# Nanobody swaps against bacterial SUI1

The target, a putative bacterial translation initiation factor SUI1: MSDDSLVYSTGSGRINQQKEKSITPSDGYARVRRETKGRKGKGVIVISGLGLDNKALKELAKKLKKTCGSGGSVVDETIEVQGDKRDVIQQVLEKAGFKVKFTGG

The starting nanobody (VHH): QVQLQESGGGLVQPGGSLRLSCAASGSLSGITSTGWYRQDPGKGRELVALILRGGMELYAGSVKGRFTISRDNAKNTVYLEMSSLKPEDTAVYYCNARIQGPSGPLIQFWGQGTQVTVSS

Predicted starting complex, target first:
């Protein structure tokens, strides 16, 4: 549940934007990792660090799934896309304006 | 410091159209997204549309095909063209910007809101 960063207040000017309780802070990088544990196929690509709320993540996930031609979902503050199309996902994220880091291999 | 100023709200009949504007000023480097959320009384803010730094547009399902977000970088202004308006689009519309500093956290800024009322 997000904080009340909205209601006021221009008194000090900083109160209304300092806390984003419903969105995990980001360092400016989308983090992309491949997860094959327990998978027989190509696994999933897990994307984190996007700095978007859940509804925005669902809409971005729709675009990623369509581009990859595969299933996927939003889990917590991550997007999971089935398969191994890491390079396609990177291109979409970069076109959206994210810097991309591969983590975990 | 970022200031966001919305304009363009008002009263309109069902099926009508409005254009919202959000002018941004202040220290605008590092913007990762700009867009609109809306809020009914007593409820949380709901996504309407975002334009990401690279130009990708995201829309809530309830407005897709009826609303269009666009950006004029020269004026630091984001627009929401709303058409085929329905009574359920009645809400306060808030401009939102997300900014990532070079080494700092993501910070979210909100405007004061502009009322849109769709009623016969």
């Amino acid at each position: 549940m997000s904080d009340d960063s909205l209601v006021y207040s221009t008194g000090s000017g900083r109160i209304n934007q300092q806390k984003e309780k419903s969105i995990t802070p980001s360092d400016g990088y989308a983090r992309v990792r491949r997860e094959t544990k327990g998978r027989k196929g190509k696994g999933v690509i897990v994307i984190s660090g996007l700095g978007l709320d859940n509804k925005a993540l669902k809409e971005l996930a729709k675009k990623l799934k369509k581009t990859c031609g595969s299933g996927g979902s939003v889990v917590d503050e991550t997007i999971e896309v089935q398969g191994d199309k890491r390079d396609v996902i990177q291109q979409v994220l970069e076109k959206a304006g994210f810097k991309v880091k591969f983590t975990g291999g | 410091q970022v200031q966001l100023q919305e304009s363009g709200g008002g009263l309109v009949q069902p099926g009508g159209s409005l254009r919202l504007s959000c002018a941004a000023s202040g220290s605008l480097s590092g913007i990762t997204s700009t867009g609109w959320y809306r809020q009914d009384p007593g409820k949380g803010r709901e996504l309407v549309a975002l334009i990401l730094r690279g130009g990708m547009e995201l829309y809530a399902g309830s407005v897709k095909g009826r609303f269009t977000i666009s950006r004029d970088n020269a004026k630091n202004t984001v627009y929401l063209e709303m058409s085929s308006l329905k009574p359920e689009d009645t809400a306060v519309y808030y401009c939102n910007a997300r900014i990532q500093g070079p080494s700092g956290p993501l910070i979210q800024f909100w405007g004061q809101g502009t009322q849109v009322t769709v009623s016969s």

The site combines helical target residues (including Lys55, Ala56, Glu59, Leu60, Lys63, Lys95 and Ala96) with loops at Ser26 to Gly28, Gly49 to Asp53, and Gly97 to Phe98. At the start, the binder's CDR2 lies against the helices, while its framework Tyr37 and CDR3 Arg98 meet target Asp53. Numbering is sequential along each chain, with no antibody scheme applied.

All structures and binding effects here come from computation, not experiment. Each candidate is made from and compared with the parent, the best design so far.

## Gly104Tyr

Gly104Tyr leaves predicted binding about the same. Neither glycine nor tyrosine holds a steady target contact at this CDR3 position, so the added ring finds no partner. The pose shifts and binder Gln100 loses its hydrogen bond to the backbone of target Ser26, at no clear cost. The parent stays.

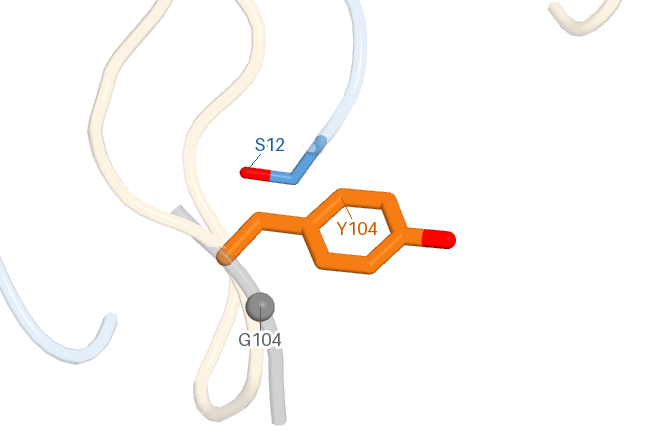
Gly104Tyr with target Ser12, showing the old side chain in gray, the new one in orange and target residues in blue. Dashes in these pictures mark polar contacts in a single prediction; some don't hold up in repeat predictions, and the text doesn't count them.

## Leu50Met + Phe109Ile

Leu50Met + Phe109Ile is a better predicted binder and becomes the parent. In CDR2, Leu50 only grazes target Leu52 and Ala56, whereas Met50 packs against Ala56. Methionine is longer and more flexible, which may help it reach that small nonpolar side chain. In CDR3, Phe109 rests on target Gln17, and Ile109 has no lasting contact. The new packing is the more obvious explanation, but neither swap is tested alone.

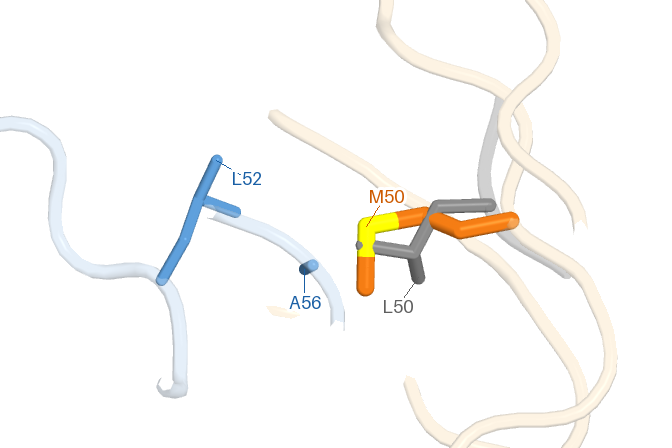
Leu50Met beside target Leu52 and Ala56.

## Leu58Asn + Gln108Asn

Leu58Asn + Gln108Asn is computed to be strongly unfavorable and is dropped. The candidate cannot be placed reliably on the target, so only the old contacts offer clues. CDR2 Leu58 lies against target Glu59 and Lys63, whose side chains have nonpolar stems beneath their charged tips. A polar amide probably covers those stems poorly. CDR3 Gln108 merely brushes target Gln18 and Glu20, making position 58 the likelier culprit.

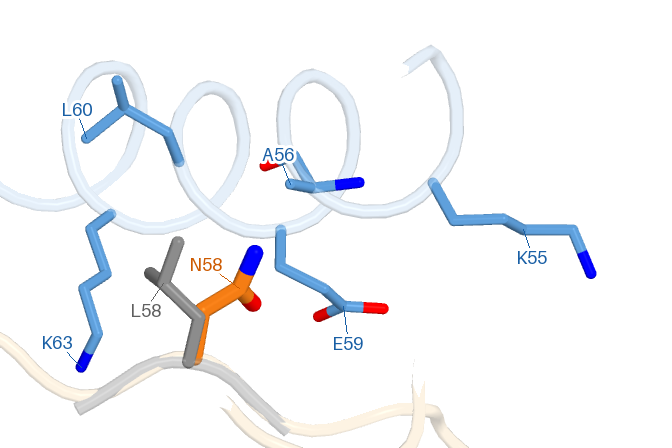
Leu58Asn laid onto the parent's pose, with target Lys55, Ala56, Glu59, Leu60 and Lys63.

## Ile107Leu

With Ile107Leu, the predicted effect is neutral, and the parent is unchanged. This CDR3 residue trades a glancing contact with target Gln18 for an equally faint one with Lys19. Moving a methyl branch presumably matters little where the side chain hardly meets the target.

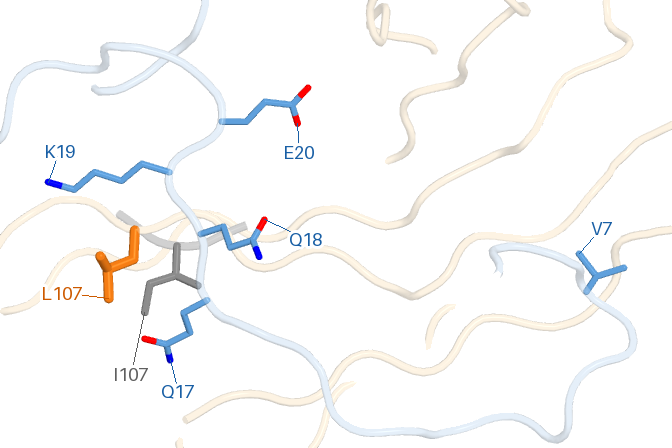
Ile107Leu with target Val7 and Gln17 to Glu20.

## Arg98Asn

Arg98Asn is predicted to bind far more weakly and is discarded. The CDR3 arginine forms a salt bridge with target Asp53, hydrogen-bonds to the Gly51 backbone and packs along target Leu52. Asparagine is short and neutral, and only skims Gly51 and Leu52. The pose also moves, breaking the salt bridge from binder Glu46 to target Lys55. This single swap suggests that the target loop needs arginine's combination of reach, charge and hydrogen-bond donors.

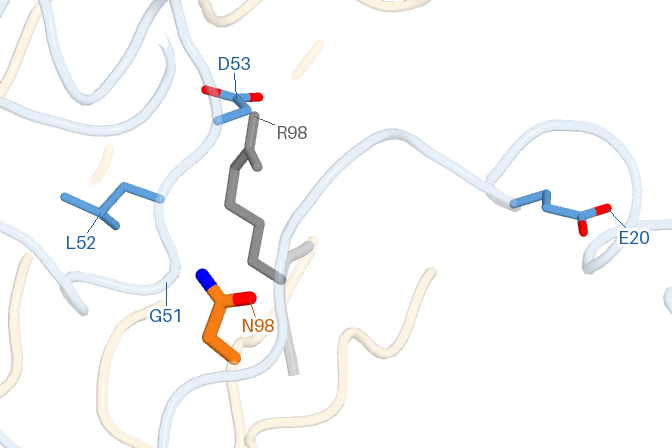
Arg98Asn with target Glu20, Gly51, Leu52 and Asp53.

## Thr32Ile + Gly54Leu + Gln100Arg

Thr32Ile + Gly54Leu + Gln100Arg is computed to be favorable, and all three swaps carry forward. In CDR1, Thr32 has no stable partner, but Ile32 packs on target Phe98, a natural match for a nonpolar side chain. In CDR2, Leu54 keeps glycine's backbone hydrogen bond with target Ala96 and adds packing across Lys95, Ala96 and Gly97. CDR3 Arg100 sits against target Gly28, as glutamine does.

In the shifted pose, binder Arg53 gains a backbone hydrogen bond with target Ala96 and packs on Gly97, while binder Met56 leaves target Leu60. A closer grip on the target's Lys95 to Phe98 stretch plausibly explains the gain, though the credit cannot be divided.

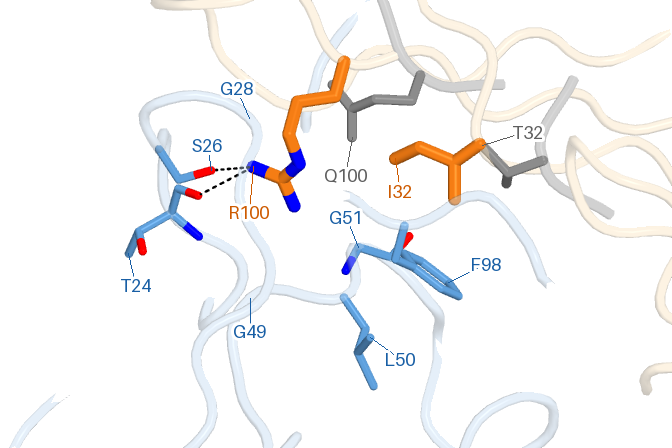
Gln100Arg and Thr32Ile with target Ser26, Gly28, Gly49 to Gly51 and Phe98.

## Met56Leu + Arg98Leu + Gly101Thr

Met56Leu + Arg98Leu + Gly101Thr is a much poorer predicted binder, with no trustworthy pose, and is set aside. In the parent, CDR2 Met56 packs on target Lys63 and Ala96, and CDR3 Gly101 lightly touches target Ser26. Leucine at 98 can supply neither arginine's salt bridge to target Asp53 nor its side-chain hydrogen bond to Gly51. Given the Arg98Asn result, that may be enough, although the other swaps could contribute.

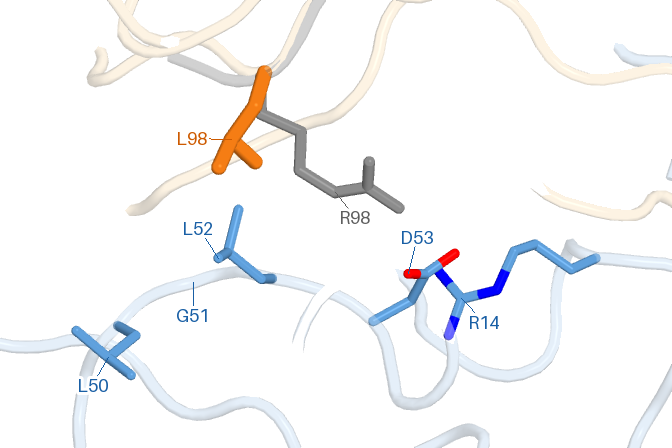
Arg98Leu laid onto the parent's pose, with target Arg14 and Leu50 to Asp53.

## Gln108Val

The predicted effect of Gln108Val is positive, making this the new parent. CDR3 Gln108 only grazes target Leu6 and Val7, and valine has no steady contact, so direct interactions do not explain the gain. The pose shifts, however, and binder Pro102 forms a backbone hydrogen bond with target Asp27. Valine's β-branched side chain restricts its backbone and may help position CDR3 indirectly.

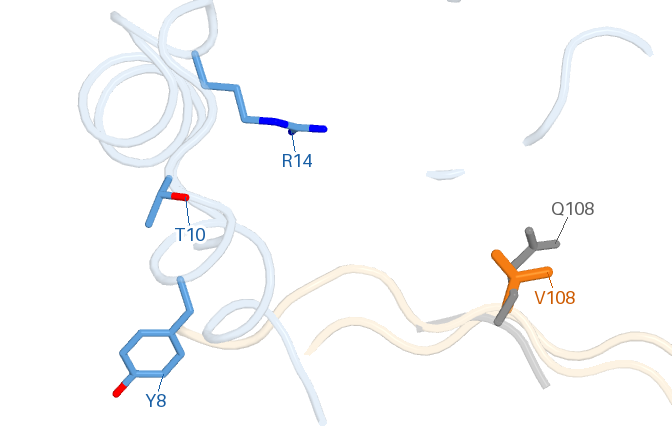
Gln108Val with target Tyr8, Thr10 and Arg14.

## Leu54Arg + Arg98Lys + Ser103Asn

Leu54Arg + Arg98Lys + Ser103Asn is predicted to bind much more weakly, so the parent stands. Arg54 retains the backbone bond to target Ala96 and packs on Lys95 to Gly97, though it brings positive charge near that lysine. Lys98 packs on target Leu52 and Asp53 and forms a salt bridge with Asp53, but lacks arginine's hydrogen bond to Gly51.

At the CDR3 tip, Asn103 loses serine's backbone bond with target Ser26, and the bond from binder Pro102 to target Asp27 disappears as the pose moves. The blame cannot be assigned, but a salt bridge at 98 does not rescue this combination.

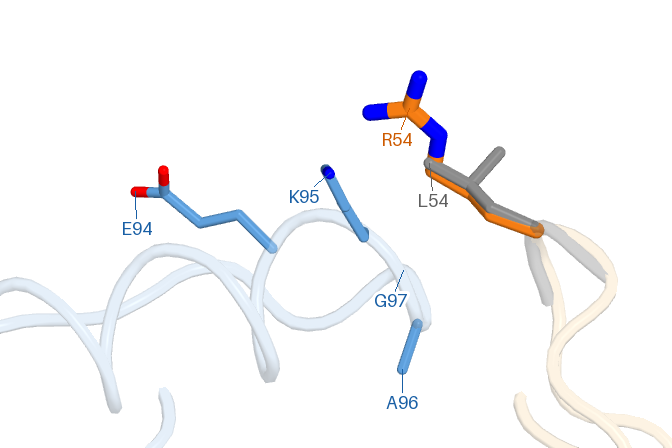
Leu54Arg beside target Glu94, Lys95, Ala96 and Gly97.

## Leu58Asp

Leu58Asp has a strongly negative predicted effect and is not kept. No reliable pose emerges. In the parent, Leu58 covers target Glu59, Leu60 and Lys63. Aspartate might pair with the lysine, but it removes the nonpolar packing and puts a negative charge beside the glutamate. Made alone, this swap supports the earlier suspicion that position 58 needs a hydrophobic side chain.

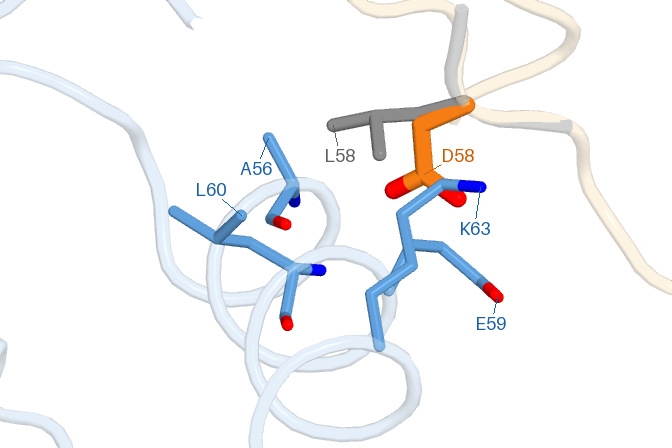
Leu58Asp laid onto the parent's pose, with target Ala56, Glu59, Leu60 and Lys63.

## Ile32Asn + Leu54Gly

Ile32Asn + Leu54Gly makes a far poorer predicted binder and goes no further. Asn32 gives up packing on target Phe98 for hydrogen bonds to the backbone of target Leu50 and Gly51. Gly54 keeps the backbone bond with target Ala96 but has no side chain to cover Ala96 and Gly97.

As the pose shifts, binder Arg53 loses its backbone bond to Ala96 and its packing on Gly97, and binder Arg98 stops packing on target Asp53. The new polar contacts apparently cannot make up for these losses.

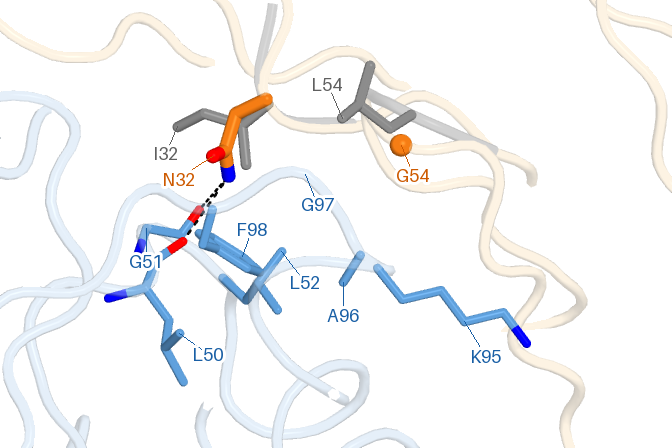
Ile32Asn and Leu54Gly, with the parent laid onto the new pose beside target Leu50 to Leu52 and Lys95 to Phe98.

## Leu54Val + Pro102Arg + Gly104Ser

Leu54Val + Pro102Arg + Gly104Ser is computed to be highly unfavorable, and the parent remains. Val54 still packs on target Ala96 and Gly97, but in the altered pose both it and binder Arg53 lack their backbone bonds to Ala96. In CDR3, Arg102 loses proline's backbone bond with target Asp27, and Ser104 loses glycine's with target Ser26. Proline and glycine favor distinctive backbone shapes, so replacing both may distort the loop. Either region could account for the drop.

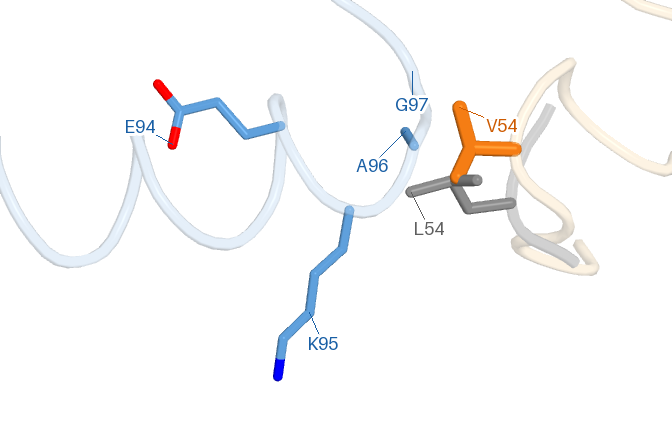
Leu54Val beside target Glu94 to Gly97.

## Ile32Leu + Arg98Thr + Gly104Ala

Predicted binding is far weaker for Ile32Leu + Arg98Thr + Gly104Ala, which is dropped. Leu32 fails to keep isoleucine's contact with target Phe98. The short Thr98 only brushes target Gly51, losing the hydrogen bond there and the packing on Leu52 and Asp53. Ala104 no longer bonds to target Ser26, and the shifted pose also separates binder Pro102 from its hydrogen bond with target Asp27. Losing Arg98 is a likely cause, but all three positions give up contacts.

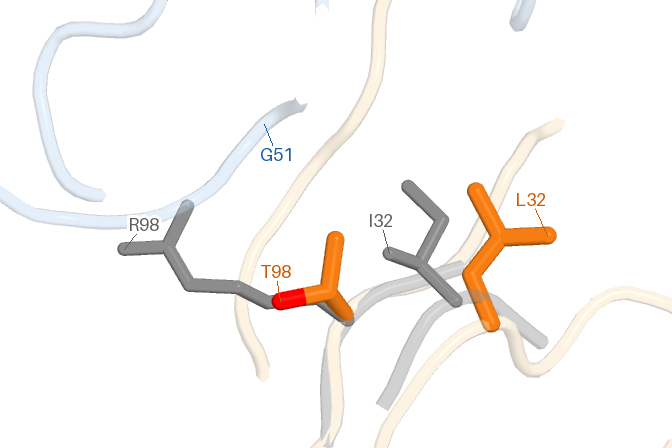
Arg98Thr and Ile32Leu, with the parent laid onto the new pose beside target Gly51.

## Met50Leu + Leu54Ile + Leu58Ser

For Met50Leu + Leu54Ile + Leu58Ser, the predicted effect is sharply negative, and none of the swaps is retained. The binder's placement is too uncertain to read new contacts. These CDR2 swaps replace the methionine on target Ala56, the leucine on Ala96 and Gly97, and the leucine on Glu59, Leu60 and Lys63. Small, polar Ser58 is the leading suspect, in line with the asparagine and aspartate results.

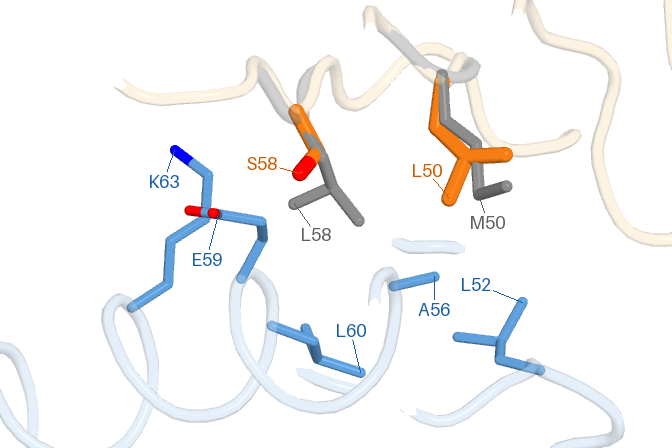
Leu58Ser and Met50Leu laid onto the parent's pose, with target Leu52, Ala56, Glu59, Leu60 and Lys63.

## Arg53Gly + Leu54Ser

Arg53Gly + Leu54Ser is a much poorer predicted binder and is passed over. Arg53 hydrogen-bonds to the backbone of target Ala96 and Gly97 and packs on Gly97, whereas glycine hardly touches Ala96. Ser54 keeps its main-chain bond and replaces leucine's packing with hydrogen bonds to the backbone of target Lys95 to Gly97.

The pose moves, bringing binder Met56 onto target Lys95 but breaking binder Pro102's bond with target Asp27. Again, added hydrogen bonds seem a poor trade for lost packing, perhaps because water already satisfies those backbone groups.

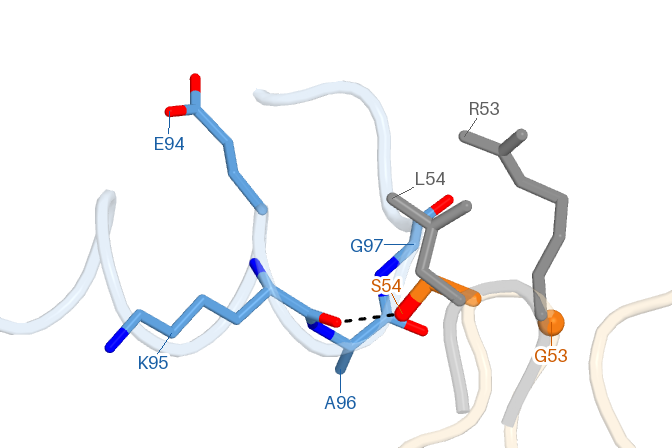
Leu54Ser and Arg53Gly beside target Glu94 to Gly97.

## Ser103Thr + Gly104Asn

Ser103Thr + Gly104Asn is computed to be roughly neutral, so the parent is retained. Both original CDR3 residues use their backbones to hydrogen-bond with target Ser26. In the shifted pose, Thr103 only grazes it and Asn104 has no steady contact. These bonds therefore look dispensable, which suggests that the earlier candidates altered at 103 or 104 suffer mainly from their other swaps.

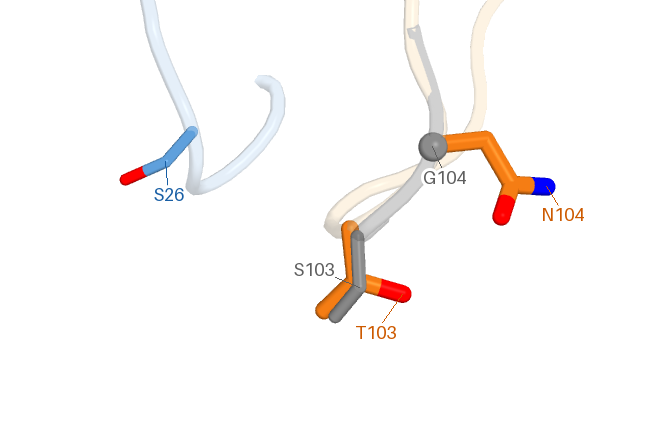
Gly104Asn and Ser103Thr, with the parent laid onto the new pose beside target Ser26.

## Ser33Trp

Ser33Trp is predicted to bind far more weakly and is not adopted. CDR1 Ser33 has only slight contact with target Leu52, and tryptophan packs against it. But the pose shifts: binder Arg98 loses its packing on target Leu52 and Asp53, and binder Pro102 loses its bond with target Asp27. The bulky ring appears to gain its own contact by displacing more valuable ones.

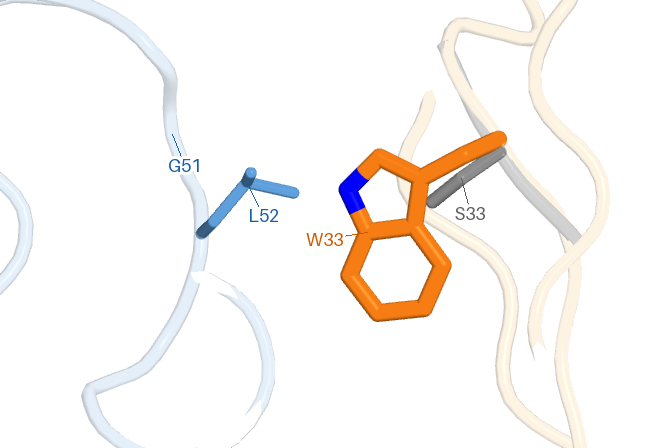
Ser33Trp, with the parent laid onto the new pose beside target Gly51 and Leu52.

## The resulting design

The best design overall is the Gln108Val candidate: QVQLQESGGGLVQPGGSLRLSCAASGSLSGIISTGWYRQDPGKGRELVAMILRLGMELYAGSVKGRFTISRDNAKNTVYLEMSSLKPEDTAVYYCNARIRGPSGPLIVIWGQGTQVTVSS

It carries Thr32Ile + Leu50Met + Gly54Leu + Gln100Arg + Gln108Val + Phe109Ile. It is a far better predicted binder than the start, with a confidently modelled interface.

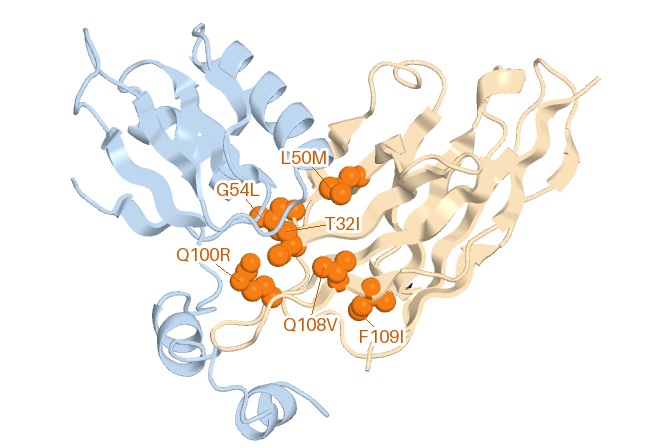
The whole final complex, with the target in pale blue, the binder in pale orange and side chains that differ from the start as orange spheres.

## What this target wants from a binder

The predictions most clearly favor arginine at binder position 98, against target Gly51 to Asp53, and leucine at 58, across target Glu59, Leu60 and Lys63. Each is supported by a single swap as well as by combinations. Binder Tyr37 and Leu47 also contact this region, but are never varied.

They also favor nonpolar packing from binder Ile32 on target Phe98, Met50 on Ala56, and Leu54 on Ala96 and Gly97, with binder Arg53 and Leu54 bonding to the Ala96 backbone. That evidence comes only from combined swaps. Val108 seems to help indirectly, possibly through binder Pro102's bond to target Asp27, while positions 103, 104 and 107 tolerate some change.

The predictions argue against replacing Arg98, putting polar or acidic residues at 58, adding tryptophan's bulk at 33, and trading the packing at 32 and 54 for hydrogen bonds.